Researcher: The starting design is a nanobody against a DUF493 family protein from an unclassified Halobacteriovorax.

Target: MVTELEEFKALLDDQYTWPAPYLFKFIVPKEELKTLETLVEGNQITEKPSKHGKYIAVSFTAVCNSSDIVLDMYKKVSTIPGILSL

Starting nanobody: QVKLQESGGGLVQPGGSLRLSCASSVPIRSIFAMGWYRQAPGKQRELVAGIMNYRNYLYADSVKGRFTISRDDAKNTVFLQMNSLTTEDTAVYYCNAITVPNGQYSSYWGQGTQVTVSS

Backbone model:
Amino acid sequence: MVTELEEFKALLDDQYTWPAPYLFKFIVPKEELKTLETLVEGNQITEKPSKHGKYIAVSFTAVCNSSDIVLDMYKKVSTIPGILSL
Amino acid sequence: QVKLQESGGGLVQPGGSLRLSCASSVPIRSIFAMGWYRQAPGKQRELVAGIMNYRNYLYADSVKGRFTISRDDAKNTVFLQMNSLTTEDTAVYYCNAITVPNGQYSSYWGQGTQVTVSS
């Protein structure tokens, strides 16, 4: 964990009172959708195809107990090739 | 691998405004967290404004209501609009970007730009 991330985490903690619902949104290549679904298993996801058809916009809300859980989710999904935050 | 170039610093009177720019060598949507730190002489560096995960806009209490962070995705640039400046805002301002390729966080810094608020 880089030291700078702790500063961003501290500001995020000022914005949220944990536990709290947190909205996750990503753009994922359509061939990687199943991988994303597996990584976030147990969450209801919403899928919306991109206008060019190569990507899928994915969103879901999860109740997170802390900002660390939020960061862990981003770390986990970042292993998916071509994924971007939305 | 992320190169950041800041601009827009300078000398301004109290009550004045400045707009800082940070040009990124990569698209903003590929950056996990991007923001502005400042460091005044003899003080610790502090994060004053940031964008995390593209849509979370974050501010330190010391700048809320006076500073606004924003982005221009087409220009790969993040801005800091600073209004109602006081001498306490005098510092070197640094752009920072955090990426998370393959689950590993990495941090990158610009060179800094001096902001001086003085009568």

How does it sit?

Modeller: Every structure and binding outcome here is computed, not measured. Numbering runs sequentially along each chain, without an antibody scheme. The binder's Phe32, Met52, Ile98 and Tyr105 cover a hydrophobic patch around target Leu5, Phe8 and Leu71. Its framework Tyr37 and Trp109 meet target Glu4, while Arg55 in CDR2 hydrogen-bonds to the backbone of target Leu23 and Leu86.

Researcher: With that as the baseline, what does N102G do?

Modeller: It is expected to make no real difference. This CDR3 position only grazes target Ser78 and Thr79 with either residue, so the amide probably contributes little.

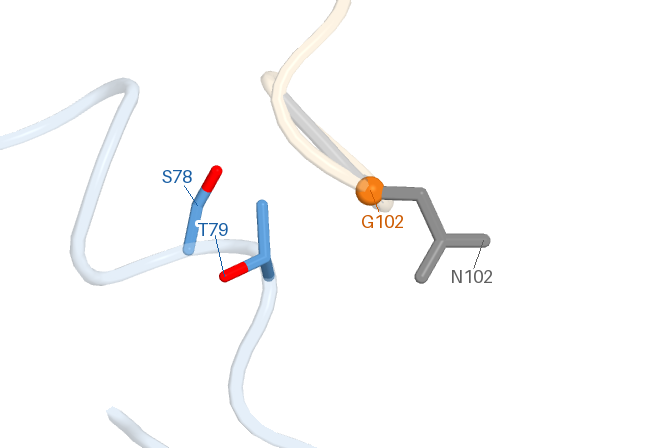
N102G beside target Ser78 and Thr79, with the old side chain gray, the new one orange and the target blue. In every panel, a dashed line is a polar contact in that particular model; the text counts only contacts that most of the models share.

Researcher: And Y59S, N102T, Y105M and S106Y together?

Modeller: That mutant is expected to hurt. Methionine at 105 keeps the tyrosine's packing but cannot make its hydrogen bond to the backbone of target Leu71. The other substitutions are peripheral, though binder Arg29, Phe32 and Tyr54 also lose some packing. No single cause stands out.

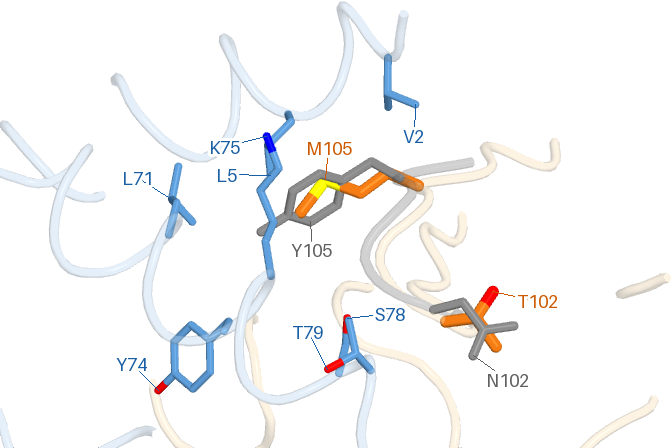
Y105M and N102T near target Val2, Leu5, Leu71, Lys75 and Ser78.

Researcher: What about S30P, G35R, R55D and Y105R?

Modeller: They are predicted to destabilize the complex severely, and no reliable placement emerges. Plausibly, arginine crowds the space beside target Phe8 or brings charge to a hydrophobic surface, while aspartate cannot donate Arg55's hydrogen bonds.

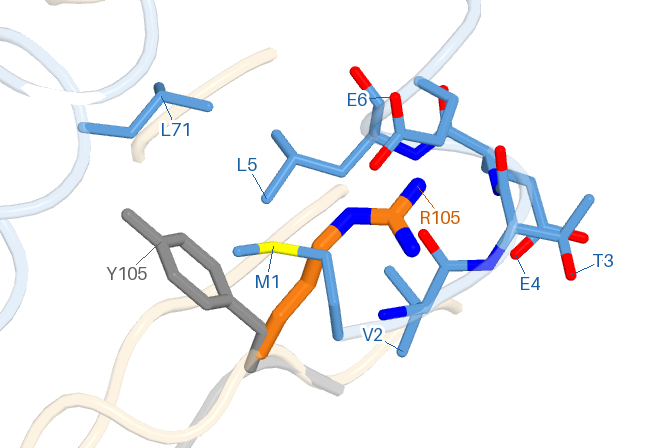
Y105R laid onto the baseline's pose, near target Val2, Glu4, Leu5 and Leu71.

Researcher: How do R29K, R55Y, G103S and Y105L fare?

Modeller: This set is expected to hurt. The binder's Tyr55 rests on target Lys25 without the arginine's backbone bonds, Lys29 loosens from target Leu84, and Leu105 loses target Leu71 and Lys75. A new bond from binder Ser103 to the target's Lys75 backbone apparently does not compensate.

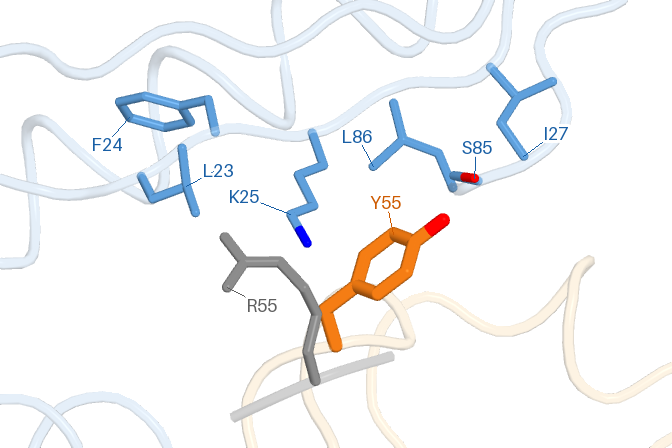
R55Y near target Leu23, Lys25 and Leu86.

Researcher: And Y105L alone?

Modeller: Predicted stability is essentially unchanged. Leucine packs against target Val2, Leu5 and Lys75 without the bond to Leu71, while binder Arg29 gains backbone bonds to target Ser85. Hydrophobic coverage seems to matter more at 105 than the hydroxyl. The baseline keeps tyrosine.

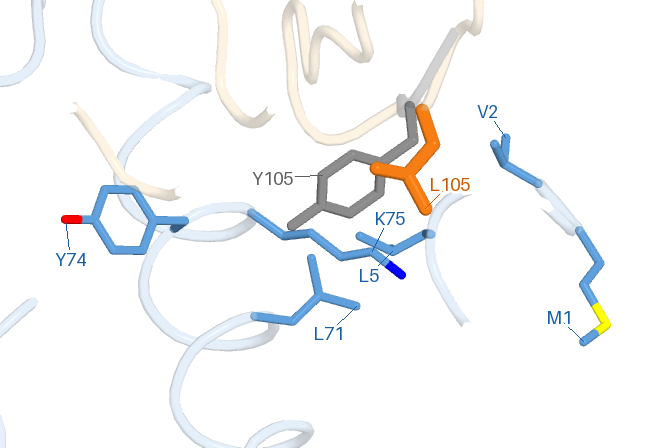
Y105L among target Val2, Leu5, Leu71 and Lys75.

Researcher: What follows from R29I, N53S, Y54G and N56G?

Modeller: The mutant is predicted to destabilize the complex. The CDR2 glycines give up Tyr54's packing on target Ser85 and Leu86 and Asn56's bond to target Tyr22, and may loosen the loop. That comes despite binder Ser53 bonding to target Tyr74 and Leu86, and Ile29 reaching Leu86.

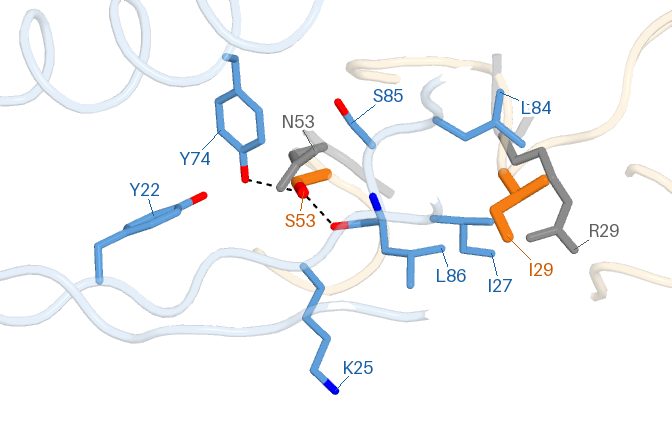
N53S and R29I near target Tyr74, Leu84 and Leu86.

Researcher: What does F32L do in CDR1?

Modeller: It is expected to help, and becomes the baseline. Leucine stays against target Leu71 and Tyr74 but releases Leu5. Binder Arg29 gains backbone bonds to target Ser85 and Asn56 packs against target Leu12, though Tyr105 loses its bond to target Leu71. The smaller hydrophobic side chain may let neighboring loops settle more comfortably.

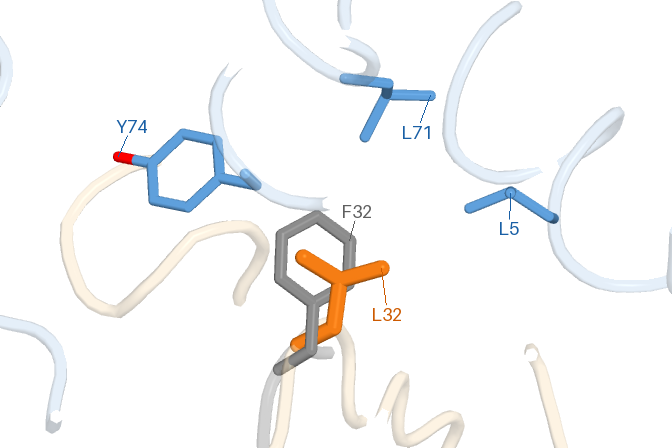
F32L beside target Leu5, Leu71 and Tyr74.

Researcher: And A33Y next door?

Modeller: A large loss of stability is predicted. Tyrosine extends beyond alanine's contact with target Phe8 to Leu11, but binder Leu32 leaves target Leu71 and Arg29 loses its bonds to target Ser85. In this setting, the ring may displace its neighbors.

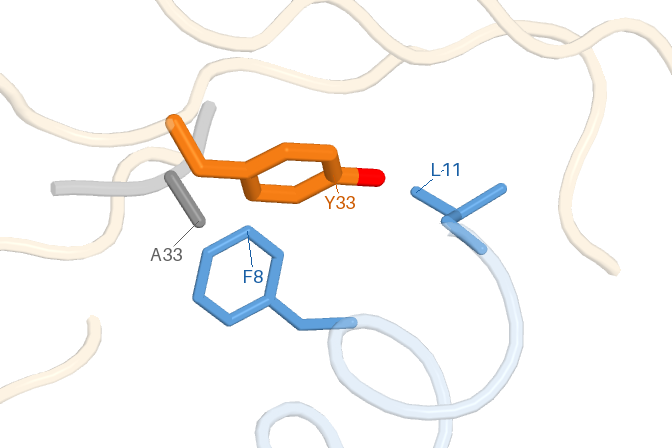
A33Y beside target Phe8 and Leu11.

Researcher: How about R29I, M34Q, Y54N and N56G?

Modeller: Together they are expected to hurt badly. The binder's Ile29 trades target Leu84 and Ser85 for Leu86, and Gln34 and Asn54 make no lasting contact. Gly56 forfeits bonds to target Tyr16 and Tyr22, while binder Tyr37 leaves target Glu4. The damage seems widely spread.

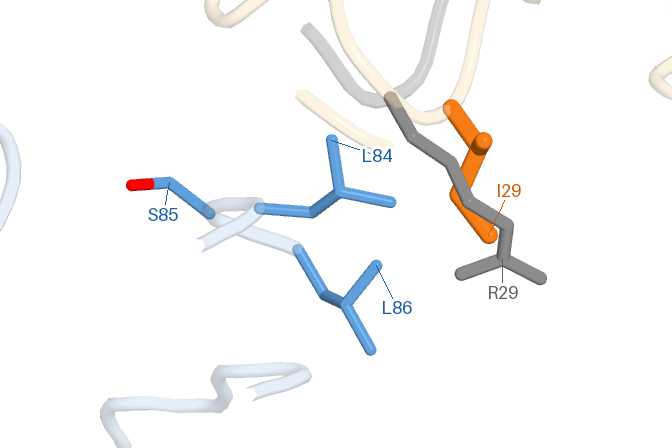
R29I beside target Leu84, Ser85 and Leu86.

Researcher: What of S30Y, Y57Q, L58M and Y59M?

Modeller: These are predicted to destabilize the complex, and the local contacts hardly explain why. Binder Met58 covers target Leu11, Leu12 and Gln15 as leucine does, Gln57 keeps the backbone bond to Gln15, and Tyr30 adds packing on target Leu84. Binder Leu32 does slip off target Leu71.

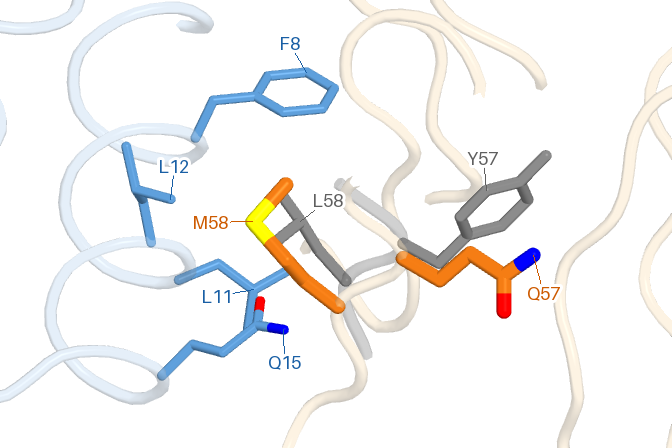
L58M and Y57Q near target Leu11, Leu12 and Gln15.

Researcher: And A33Y with M52F, Y105W and S107M?

Modeller: This mutant is expected to hurt considerably. Binder Phe52 leaves target Leu71 for Gln15, Tyr16 and Tyr22, Trp105 moves toward target Phe8, and Met107 cannot make serine's bond to target Glu4. So much added bulk may overcrowd the patch, although A33Y alone already carries a large penalty.

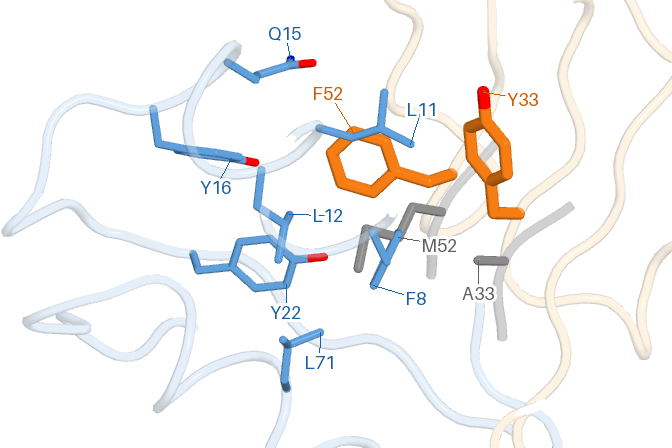
M52F and A33Y near target Phe8, Leu11, Leu12 and Tyr22.

Researcher: What does L58R do in CDR2?

Modeller: It is predicted to destabilize the complex. Arginine forms a salt bridge with target Asp14 but abandons Leu12 and Gln15. Binder Arg29 and Leu32 also lose their holds on target Ser85 and Leu71, respectively. The charge pair apparently does not repay those losses here.

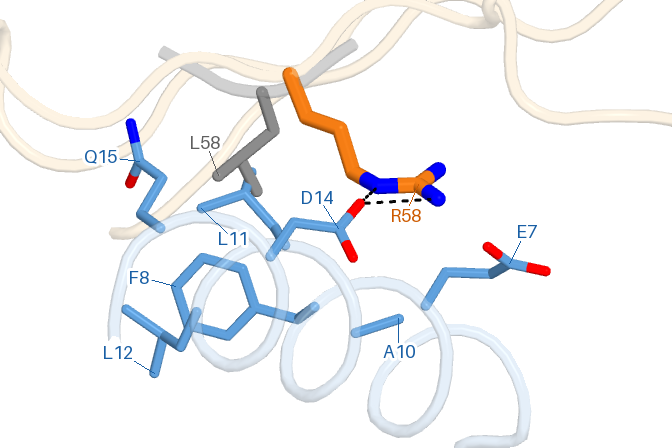
L58R near target Leu11, Leu12, Asp14 and Gln15.

Researcher: What about A33Y, N56G, L58R and P101S together?

Modeller: They are predicted to stabilize the complex, giving a new baseline with a shifted pose. Binder Arg58 now bridges both target Glu7 and Asp14, Tyr33 lies against target Glu7, Phe8 and Leu11, and Leu32 gains target Phe8 and Ser85. Gly56 gives up asparagine's bonds, Arg29 loosens, and Ser101, like proline, only brushes target Ser78. Since A33Y and L58R each hurt alone, the shift may be what accommodates them. Glycine or the loss of proline could permit it, but neither is isolated.

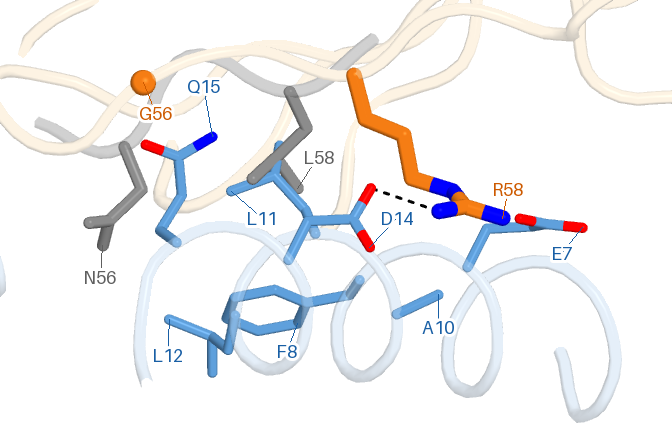
L58R and N56G near target Glu7, Leu11, Asp14 and Gln15.

Researcher: From there, what about L32Y, Y33V, R55N and S107N?

Modeller: They are expected to hurt a great deal. Binder Val33 retains only target Phe8, Tyr32 loses target Ser85, and Asn107 loses target Met1. Asn55 drops the arginine's hydrogen bonds, and Arg58 no longer pairs with target Glu7. The shifted arrangement may be coming apart.

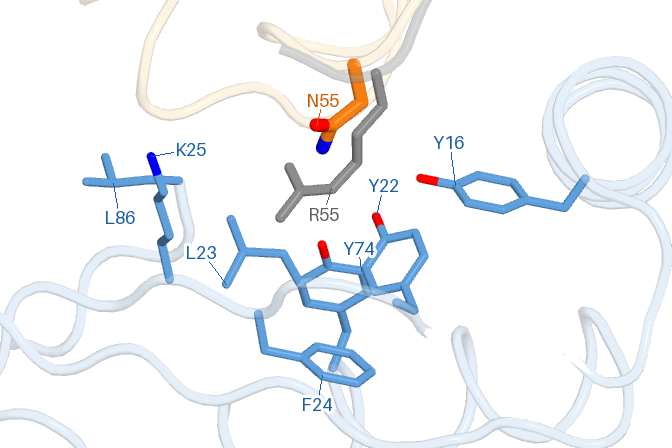
R55N near target Tyr22, Leu23, Tyr74 and Leu86.

Researcher: And R29I, R55G, Y57T and Y105F?

Modeller: The prediction is about level, so the baseline stays. Binder Phe105 still covers target Leu5, Leu71 and Lys75, Thr57 preserves the backbone bond to target Gln15, and position 29 remains marginal. Gly55 loses all of arginine's contacts, suggesting they are dispensable in this pose unless the other substitutions compensate.

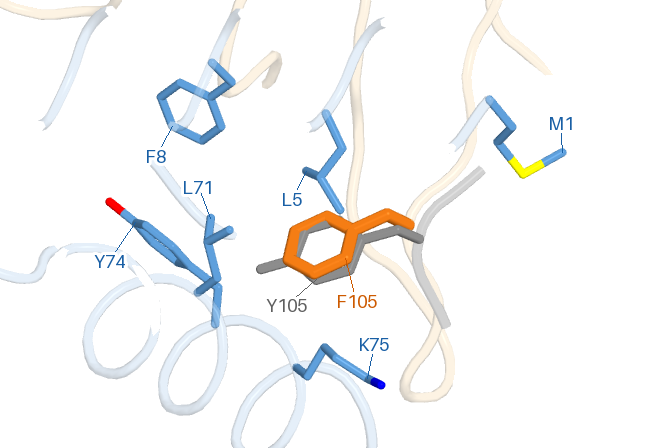
Y105F among target Leu5, Leu71, Tyr74 and Lys75.

Researcher: What happens with R29K, L32D, N96L and S106G?

Modeller: Strong destabilization is predicted. Binder Asp32 loses target Tyr74 and Ser85 and puts a charge against Phe8, which is probably costly. Leu96 still meets target Glu4, but without a polar group, and positions 29 and 106 are peripheral. The blame cannot be assigned to one substitution.

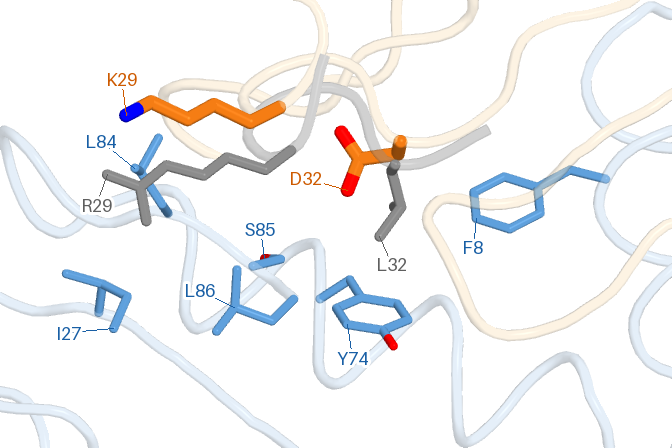
L32D and R29K near target Phe8, Tyr74, Leu84 and Ser85.

Researcher: Which design is best overall?

Modeller: The one carrying F32L, A33Y, N56G, L58R and P101S. It is predicted to bind far better than the start, with a confidently modelled interface.

Final nanobody: QVKLQESGGGLVQPGGSLRLSCASSVPIRSILYMGWYRQAPGKQRELVAGIMNYRGYRYADSVKGRFTISRDDAKNTVFLQMNSLTTEDTAVYYCNAITVSNGQYSSYWGQGTQVTVSS

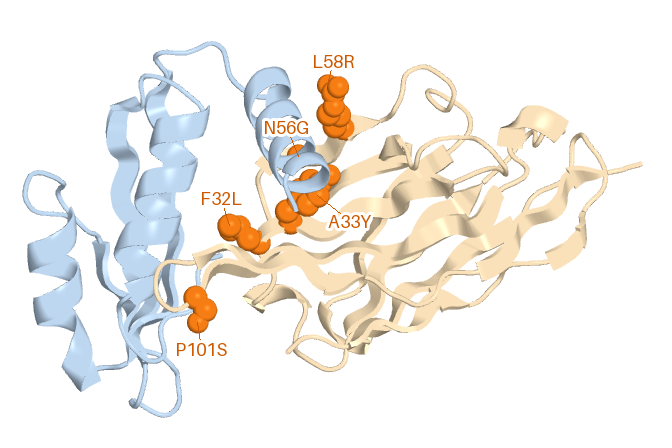
The final complex, with the target pale blue, the binder pale orange and the substituted side chains as orange spheres.

Researcher: So what does this target want?

Modeller: The predictions favor hydrophobic coverage of target Leu5, Phe8, Leu11, Leu71 and Tyr74. The binder supplies it with leucine at 32, Met52, Ile98 and a hydrophobic residue at 105, where the hydroxyl seems optional. Around that patch, binder Ser107 and Trp109 hydrogen-bond to target Glu4, and the CDR3 backbone bonds to target Ser78.

Binder Tyr33 over target Phe8 and Leu11, and Arg58 between target Glu7 and Asp14, are favored only as a package with Gly56 and Ser101. The predictions argue against adding either alone, and, less certainly, against putting charge on the hydrophobic patch or stripping several CDR2 contacts at once.